# Editing an antibody Fv against ribosomal protein bS6

The target was the bacterial small ribosomal subunit protein bS6.

Target sequence: MRKYETIFVAHPSLDEEAVKALIEKFKGVIENGNGTVDNVDFWGKRKLAYEIAKVNEGYYTLINFTANPELPKELDRVFGITDGIIRHIIVKEEQ

Starting Fv, numbered sequentially along each chain: VH: QVQLVQSGAEVKKPGASVKVSCKASGYDFGRRAFNWVRQAPGQGLEWMGWILAMLFAVNYAQKVQGRVTMTADTSTSTAYMDLRSLRSDDTAVYYCARMPFLSSRSKSDVWGQGTTVTVSS VL: DIVMTQTPLSLSVTPGQPASISCKSSQSSSQNNGSNEGYWYLQKPGQPPQLLIYKDSKLASGVPDRFSGSGSGTDFTLKISRVEAEDVGIYYCMQMNPFNYTFGQGTKVEIK

Here is the predicted structure of the unmutated complex.
């Protein structure tokens, strides 16, 4: 089991209920893969430093989780196919 | 090992702008928040802001909001801090640093060597 | 607007003597899980700051165990069990809340 951190950016056209639903979806991906969600920080809507996908803001969410190394690969895949996700990163935390 | 190497000292007149660079090596640039912190002569540390390049996120200290722009070039692993409309009280050593960030469990940070900016007429 | 207040602002310590620095935040960072975190930095003469304590009480890499941190909510304490000559410098507390970093005004530690 390793500790990971992910941050993802959701499209600004979503309302907060839709963003919260996305957060629960990704928590479910982690839990279904036998991971543990350690922390969730919803940053809210923030201006981007640069324009991406023709928008200049987005909803930022940070999730800390503990999982086997194969789970981050599945989470990365699900981020990539989920409508409304503009960008994401997954980083292994330093021990 | 991560190293942060900053651009050289600058002397500016009031009203000018300065752009300080911070080149990262030995680690994956852009997936970590990079902070800018300054220290006026004989004074304490003052946080200026952070950038998280791959997510296009910035956050600026209120005191410098409107005068500062933080950018990054991921192809060169270089962060930039541009401070405009300089005043004499902007005279300081400017540091870039990879500091603990939110719920990060990092045991260490990395600081650049500092860049002295002197604003005088 | 968060203010971090350090006490004392200056210490003059006999070698081998303990030292204690207090830091109080004007606003609690306990709004979310893991946001009750105090940090301590040492800036030795002519050097950039270095992290000593993270997450209230955890020692940063390479920091001697004569340093310890404690605290919760708005009150944080740094202790040095026996001050050595290499511990001279300015000590800063720091807090994130939740996206802004705020440093204390610093405590200068000198050897008698």
């Amino acid at each position: 089991m390793r500790k990971y951190e992910t941050i993802f950016v959701a499209h600004p056209s979503l309302d907060e209920e839709a963003v919260k639903a996305l957060i629960e979806k990704f928590k479910g991906v982690i839990e279904n893969g036998n991971g543990t969600v350690d922390n969730v920080d919803f940053w809210g809507k923030r201006k981007l430093a640069y324009e991406i996908a023709k928008v200049n803001e987005g909803y930022y969410t940070l999730i800390n989780f503990t999982a086997n190394p194969e789970l981050p690969k599945e989470l990365d895949r699900v981020f990539g196919i989920t409508d409304g996700i503009i960008r994401h990163i997954i980083v292994k935390e330093e021990q | 090992q991560v190293q942060l190497v900053q651009s050289g000292a600058e002397v500016k007149k009031p009203g000018a702008s300065v752009k300080v660079s911070c080149k990262a090596s030995g680690y994956d640039f852009g997936r970590r928040a990079f902070n800018w912190v300054r220290q006026a002569p004989g004074q304490g540390l003052e946080w200026m802001g952070w950038i998280l390049a791959m997510l296009f996120a910035v956050n600026y200290a209120q005191k410098v909001q409107g005068r500062v722009t933080m950018t990054a070039d991921t192809s060169t692993s270089t962060a930039y801090m541009d401070l405009r409309s300089l005043r004499s009280d902007d005279t300081a050593v400017y540091y870039c640093a990879r500091m603990p960030f939110l719920s990060s469990r990092s045991k260490s940070d990395v600081w650049g060597q500092g860049t002295t900016v002197t604003v005088s007429s | 607007d968060i203010v971090m207040t350090q006490t004392p602002l200056s210490l003059s310590v006999t070698p081998g003597q303990p030292a204690s620095i207090s830091c109080k935040s004007s606003q609690s960072s306990s709004q979310n899980n893991g946001s009750n975190e105090g940090y301590w930095y040492l800036q030795k003469p002519g050097q950039p700051p270095q992290l000593l304590i993270y997450k209230d009480s955890k020692l940063a890499s390479g920091v001697p165990d004569r340093f310890s941190g404690s605290g919760s909510g708005t009150d944080f304490t740094l202790k040095i069990s026996r001050v050595e000559a290499e511990d001279v410098g300015i000590y800063y507390c720091m807090q994130m809340n939740p996206f802004n970093y705020t440093f204390g005004q610093g405590t200068k530690v000198e050897i008698k």

All structures and outcomes here are computed predictions, untested by experiment.

## VH leucine 55 to phenylalanine, arginine 105 to lysine and serine 106 to aspartate

These three edits were flagged for a large predicted loss of affinity. In the starting design, VH Leu55 had nestled against target Ile7, Val9, Tyr60, Arg87, His88 and Ile89. A rigid phenyl ring may have been too bulky there, but the mutant could not be placed reliably on the target, and no single edit could be blamed. The starting design remained the incumbent.

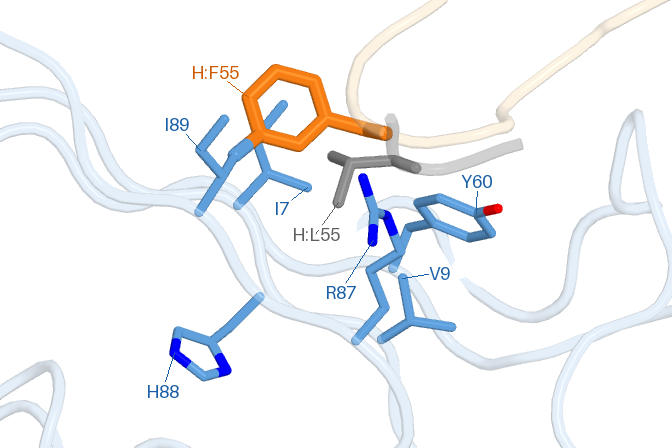
VH leucine 55 to phenylalanine near target Ile7, Val9 and Ile89, with the old side chain gray, the new one orange and target residues blue. Only one of the repeated predictions is pictured each time, with dashes for its possible hydrogen bonds; a bond that most other predictions lack is treated as absent in the text.

## VH arginine 105 to glycine

For the VH Gly105 mutant, predicted binding persisted essentially unchanged. This CDR-H3 arginine had rested against target Glu93 but also lay near the like charge of Lys3, so its benefit and cost may have cancelled. Glycine only grazed target Glu94 and was not kept.

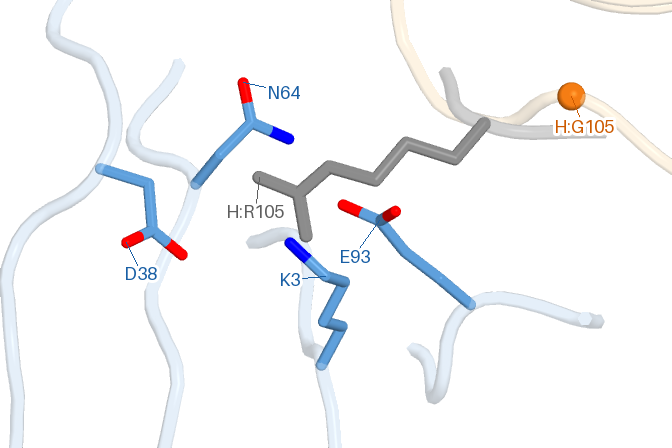
VH arginine 105 to glycine, with target Lys3, Asp38, Asn64 and Glu93.

## VL asparagine 32 to lysine

The computed verdict on VL Lys32 was neutral. Neither side chain at this CDR-L1 position made lasting contact with the target, so the added charge had no evident partner. The incumbent stood.

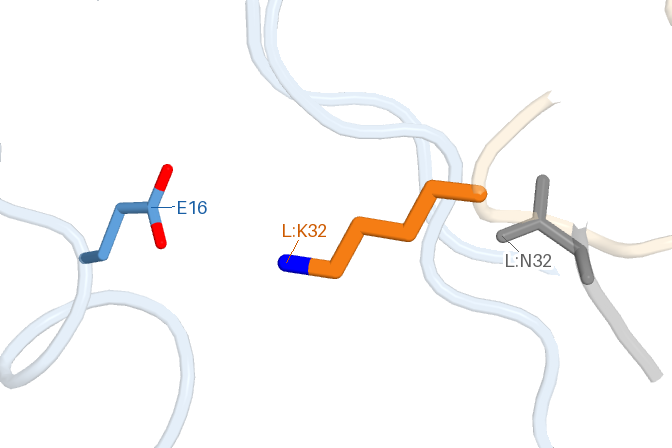
VL asparagine 32 to lysine, with target Glu16 and the old binder superimposed on the new pose.

## VH phenylalanine 56 to alanine

Predicted binding with VH Ala56 improved. This CDR-H2 residue kept its backbone hydrogen bonds to target Ala49 and Tyr60 and its packing against Tyr50 and Ile52, giving up only Arg87. Nearby, VH Leu55 stopped packing against target Tyr60, while new backbone hydrogen bonds joined VH Ala53 to target Tyr50 and VH Val58 to target Arg46. Removing the ring probably let the loop's main chain settle more closely. This mutant became the incumbent.

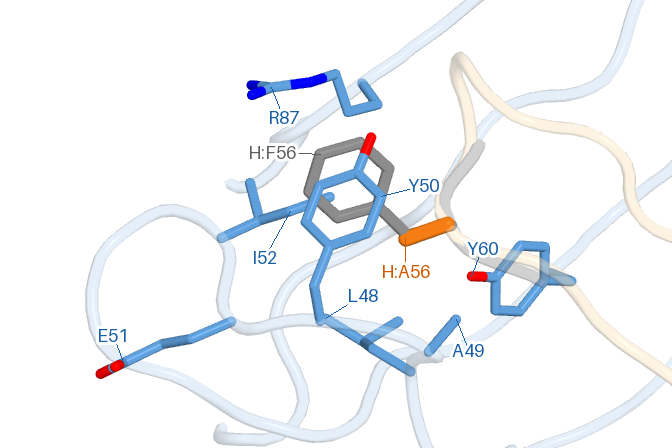
VH phenylalanine 56 to alanine, with target Ala49, Tyr50, Ile52, Tyr60 and Arg87.

## VH leucine 52 to glutamate, methionine 54 to lysine and serine 103 to aspartate

These three charges amounted to a downgrade in predicted binding. In CDR-H2, VH Glu52 lost the leucine's contact with target Ile89, although VH Lys54 still reached that residue. In CDR-H3, VH Asp103 touched target Asn64 without the serine's hydrogen bond. Charged groups are costly to strip of water and may have suited the nonpolar Ile89 surface poorly, but the edits were not tested separately. None was kept.

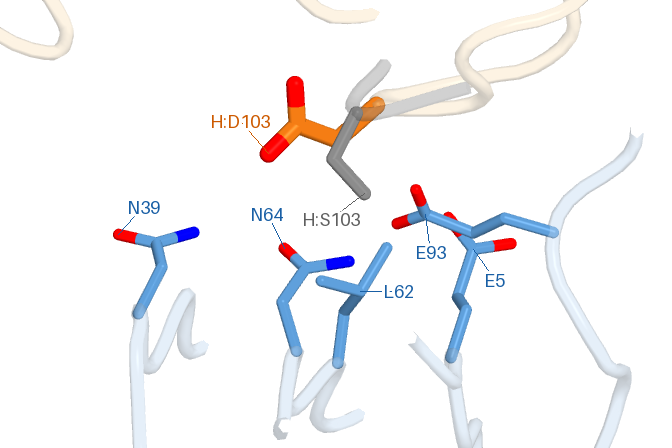
VH serine 103 to aspartate, with target Glu5, Asn39, Leu62 and Asn64.

## VH leucine 55 to asparagine

Introduced into the incumbent, VH Asn55 produced a large loss in predicted binding. The Fv adopted a different pose, in which the asparagine merely brushed target Asp76. Leucine's contacts around target Ile7, Val9 and Ile89 vanished, along with its backbone hydrogen bond to Tyr60. The two side chains are similar in size, which suggested that this largely hydrophobic patch disfavored a polar amide. The edit was discarded.

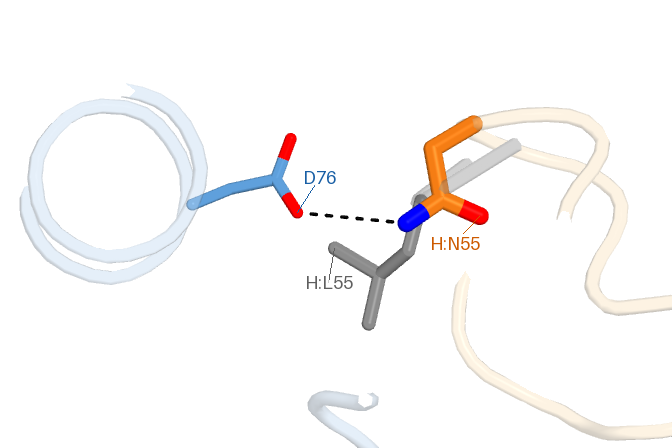
VH leucine 55 to asparagine, with target Asp76 and the old binder superimposed on the new pose.

## VH alanine 56 to phenylalanine, alanine 57 to methionine and valine 58 to glutamate

This CDR-H2 trio raised a flag for a predicted loss of affinity. The larger residues did add contacts: VH Phe56 regained target Arg87, and VH Met57 reached target Trp43 and Arg46. However, the backbone hydrogen bonds from VH positions 53, 56 and 58 to target Tyr50, Tyr60 and Arg46, respectively, disappeared. Extra packing apparently could not repay a poorer main-chain fit, and the incumbent stayed.

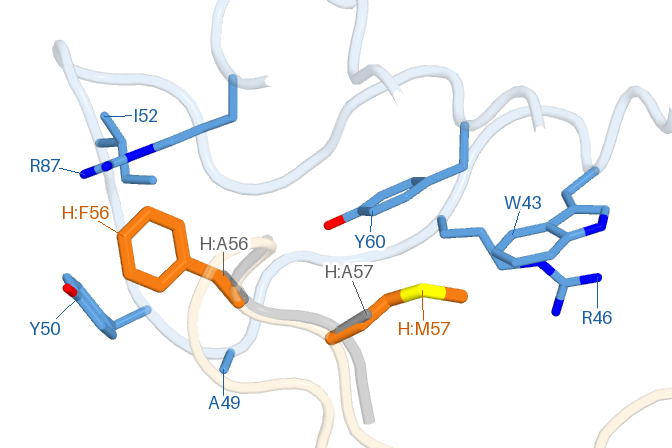
VH alanine 56 to phenylalanine and alanine 57 to methionine, with target Trp43, Arg46, Tyr50, Tyr60 and Arg87.

## VH leucine 102 to arginine and VL asparagine 32 to lysine

For this double mutant, binding was predicted to improve. VH Leu102 in CDR-H3 had lain against target Trp43 and Leu62. Arginine, whose charge tips a long aliphatic stem, kept the tryptophan contact and formed a salt bridge with target Asp41. VH Arg105 also gained a salt bridge to target Asp38 and packing against Asn64. VL Lys32 still had no steady partner and had been neutral alone, so the new arginine was the likelier cause. Both edits were carried forward.

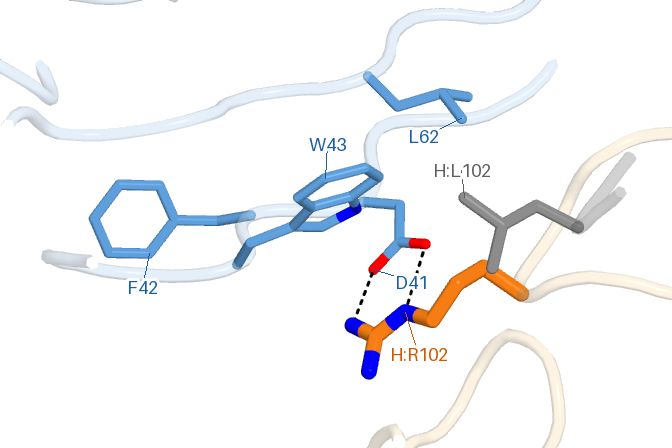
VH leucine 102 to arginine, with target Asp41, Phe42, Trp43 and Leu62.

## VH leucine 55 to glycine, VH valine 58 to isoleucine and VL glutamine 31 to histidine

The computed verdict on this combination was a gain. VH Gly55 surrendered all of leucine's packing but kept the backbone hydrogen bond to target Tyr60. VH Ile58 made the same contacts as valine, and VL position 31 in CDR-L1 remained without a steady partner. Elsewhere, VH Leu52 gained contact with target Ile89 and VH Ser103 with target Leu62 and Asn64, while VH Arg102 left target Trp43. The edited residues' own contacts did not explain the gain. All three edits entered the incumbent.

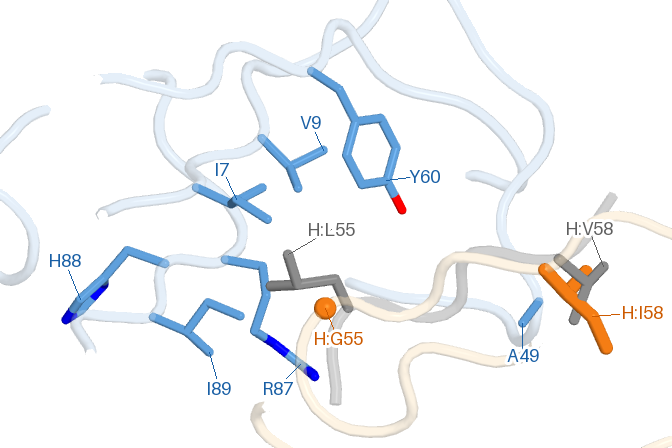
VH leucine 55 to glycine and valine 58 to isoleucine, with target Ile7, Val9, Ala49, Tyr60 and Ile89.

## VH serine 103 to threonine

Predicted binding with VH Thr103 held. Serine had hydrogen-bonded to target Asp41, whereas threonine bonded to Asn39 and Asn64. This polar stretch of the target's sheet seemed to offer a small hydroxyl-bearing residue several comparable arrangements. Serine was retained.

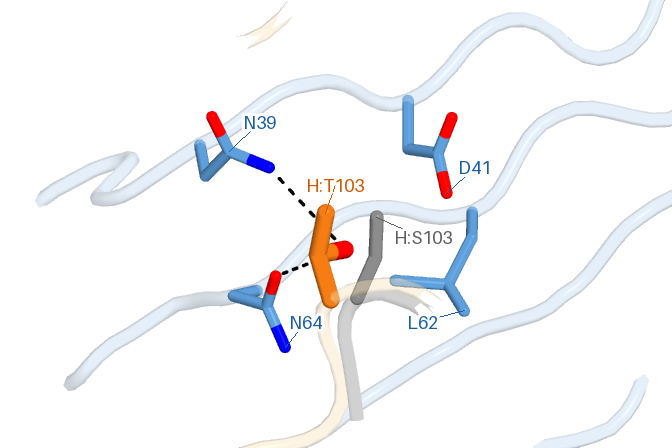
VH serine 103 to threonine, with target Asn39, Asp41, Leu62 and Asn64.

## VH glycine 55 to leucine and VL serine 35 to asparagine

This pair was best regarded as neutral for predicted binding. VH Leu55 recovered the patch around target Ile7 and Val9, but VH Leu52 lost target Ile89, and VH Ser103 lost its contacts with target Leu62 and Asn64. VL position 35 never engaged steadily. The apparently even trade suggested that glycine alone had not driven the earlier gain. Neither edit was kept.

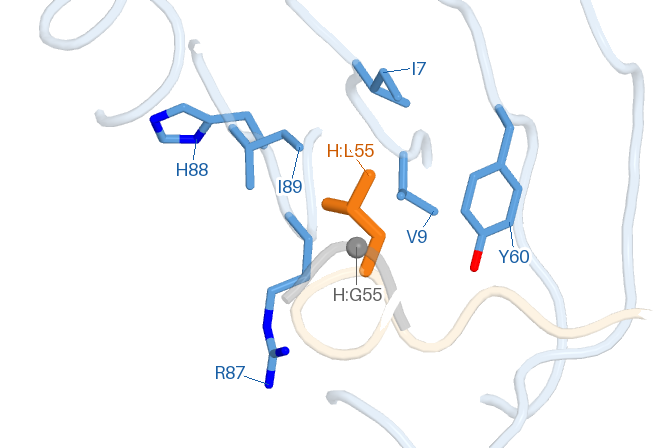
VH glycine 55 to leucine, with target Ile7, Val9, Tyr60 and Ile89.

## VH arginine 32 to asparagine, glycine 55 to asparagine and arginine 105 to serine

Placed in the incumbent, these edits produced a steep fall in predicted binding. VH Arg32 in CDR-H1 had formed a salt bridge with target Glu94 and a hydrogen bond to the Lys92 backbone. VH Arg105 had by now acquired salt bridges with target Asp38 and Glu93 and hydrogen bonds to the backbones of Tyr4 and Phe65. Their replacements scarcely reached the target. VH Asn55 found a hydrogen bond to the target Ile7 backbone, but again brought an amide to a hydrophobic patch. Any of the three could have contributed, and all were dropped.

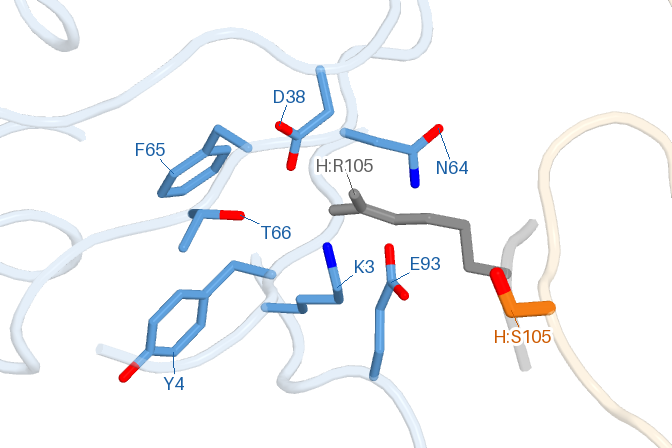
VH arginine 105 to serine, with target Tyr4, Asp38, Phe65 and Glu93.

## VH arginine 32 to glycine, leucine 52 to glycine and serine 103 to threonine

The flag on this mutant was a large predicted loss of affinity. No dependable pose emerged, so its contacts could not be read. Since VH Thr103 had been tolerated alone, suspicion fell on the glycines, which removed the side chains that had paired with target Glu94 and covered Ile89. The incumbent was unchanged.

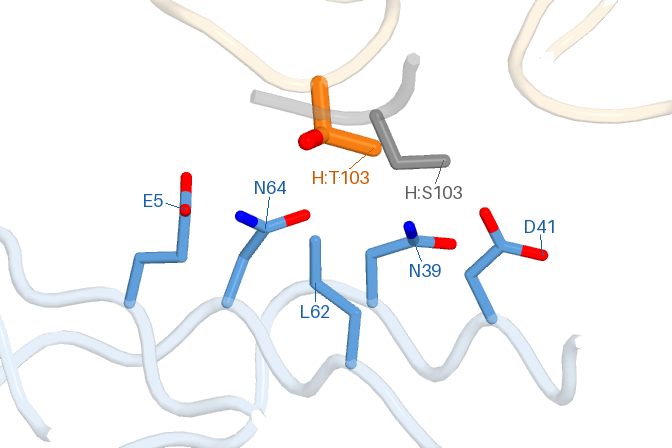
VH serine 103 to threonine, with target Asn39, Asp41 and Asn64 and the mutant superimposed on the incumbent's pose.

## VH serine 104 to glutamate and arginine 105 to glycine

For this CDR-H3 mutant, predicted binding deteriorated sharply. VH Glu104 lost the serine's hydrogen bond to target Glu5, VH Gly105 lost the arginine's salt bridges, and the pose shifted. Adding a negative charge while removing a positive one probably matched this acidic surface poorly. Neither edit survived.

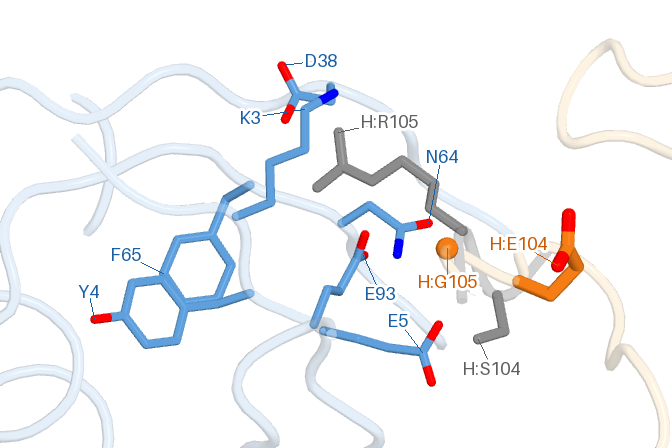
VH serine 104 to glutamate and arginine 105 to glycine, with target Glu5, Asp38 and Glu93.

## VH arginine 31 to glycine, arginine 105 to glycine and serine 108 to threonine

The computed verdict on these edits was a loss. VH Gly31 in CDR-H1 only skimmed target Val91, where arginine had packed, and VH Gly105 forfeited the salt bridges to target Asp38 and Glu93. A new hydrogen bond from VH Thr108 to target Glu94 apparently did not compensate. Removing VH Arg105 had been harmless in the starting design, but may have mattered once it had more partners. The mutant was set aside.

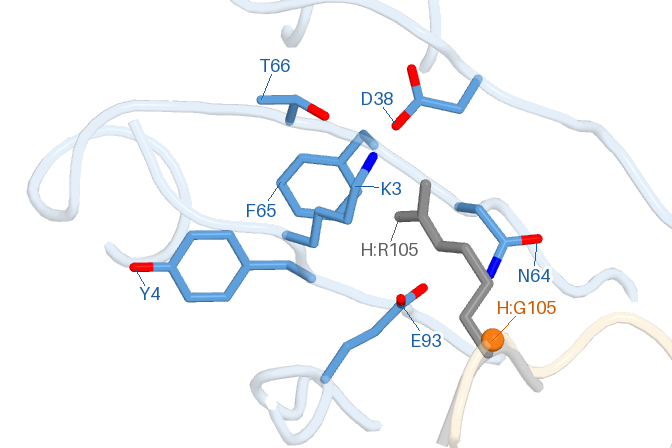
VH arginine 105 to glycine, with target Tyr4, Asp38, Phe65 and Glu93.

## VH alanine 53 to valine and glycine 55 to leucine

Modelled binding with VH Val53 and Leu55 held steady. Valine preserved the backbone hydrogen bond to target Tyr50. Leucine again covered the hydrophobic patch, and VH Leu52 again lost target Ile89, consistent with an even exchange. The incumbent remained.

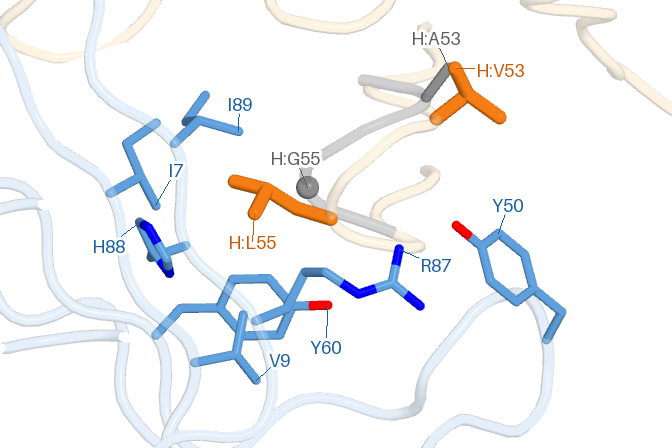
VH alanine 53 to valine and glycine 55 to leucine, with target Ile7, Tyr50, Tyr60 and Ile89.

## VH arginine 32 to tyrosine and arginine 105 to serine

This pair counted as a severe downgrade in predicted binding. VH Tyr32 hydrogen-bonded to target Glu94 but could not replace the salt bridge, and VH Ser105 hardly met target Glu93. With VH position 55 untouched, the result showed that losing these two arginines was costly in itself, probably through lost charge pairing, though their shares remained unknown. Both arginines stayed.

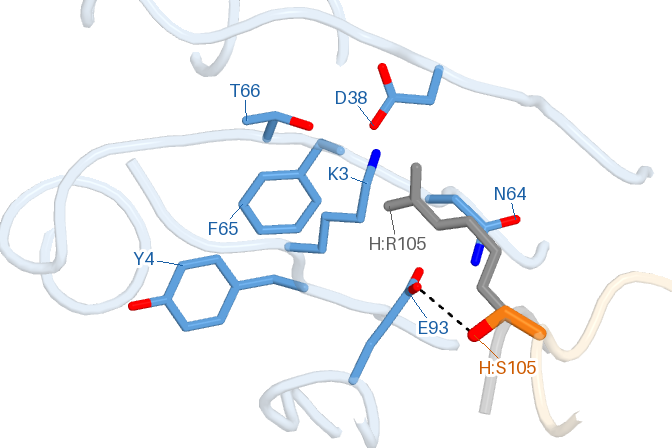
VH arginine 105 to serine, with target Lys3, Asp38, Asn64 and Glu93.

## VH arginine 31 to proline, arginine 102 to aspartate and serine 108 to aspartate

Added to the incumbent, these edits produced a large loss in predicted binding. The complex could not be modelled with confidence. VH Arg102 had paired with target Asp41 and VH Ser108 had lain near target Glu94, so both aspartates risked repulsion, while proline might have distorted CDR-H1. These causes could not be separated, and the mutant was discarded.

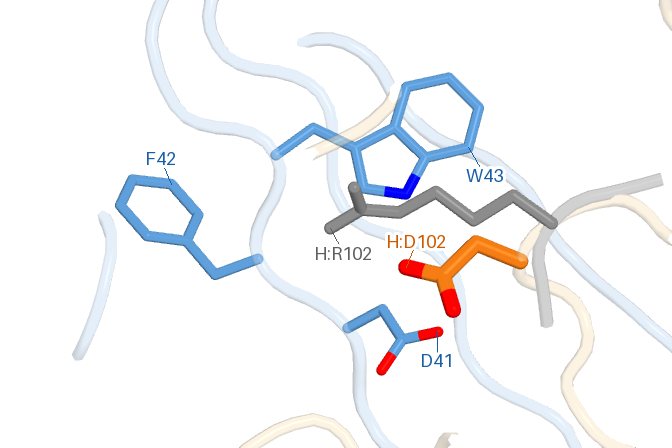
VH arginine 102 to aspartate, with target Asp41, Phe42 and Trp43.

## The resulting design

The best design carried VH leucine 55 to glycine, phenylalanine 56 to alanine, valine 58 to isoleucine and leucine 102 to arginine, together with VL glutamine 31 to histidine and asparagine 32 to lysine. Its predicted binding was far better than that of the starting Fv, and its interface was modelled with confidence.

Final sequence: VH: QVQLVQSGAEVKKPGASVKVSCKASGYDFGRRAFNWVRQAPGQGLEWMGWILAMGAAINYAQKVQGRVTMTADTSTSTAYMDLRSLRSDDTAVYYCARMPFRSSRSKSDVWGQGTTVTVSS VL: DIVMTQTPLSLSVTPGQPASISCKSSQSSSHKNGSNEGYWYLQKPGQPPQLLIYKDSKLASGVPDRFSGSGSGTDFTLKISRVEAEDVGIYYCMQMNPFNYTFGQGTKVEIK

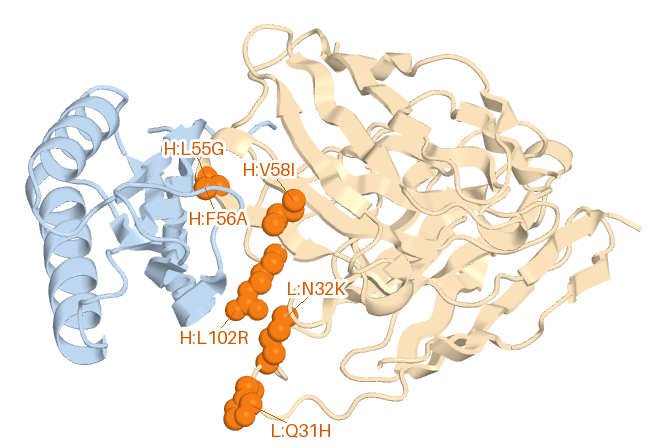
The whole final complex, with the target pale blue, the binder pale orange and the side chains that differ from the start as orange spheres.

## What bS6 wants from a binder

The predictions favored an interface carried mainly by VH, with positive charge facing the target's acidic residues. VH Arg32 and Arg98 paired with target Glu94, VH Arg102 with target Asp41, and VH Arg105 with target Asp38 and Glu93. Among them, small hydroxyl-bearing residues supplied hydrogen bonds: serine or threonine at VH 103 and serine at VH 104. VH Phe101 and VL Phe99 provided aromatic packing against target Trp43, although neither was varied.

In CDR-H2, the predictions favored main-chain fit over bulk. Alanine at VH 56 and valine or isoleucine at VH 58 accompanied backbone hydrogen bonds to target Arg46, Ala49, Tyr50 and Tyr60. The hydrophobic surface around target Ile89 was served about equally by VH Leu55, or by VH Leu52 when position 55 was glycine.

The predictions argued against asparagine at VH 55, phenylalanine at VH 56 and perhaps at 55, and the joint removal of VH Arg32 and Arg105. Every mutant that added an acidic residue also fared worse, although each carried other edits as well.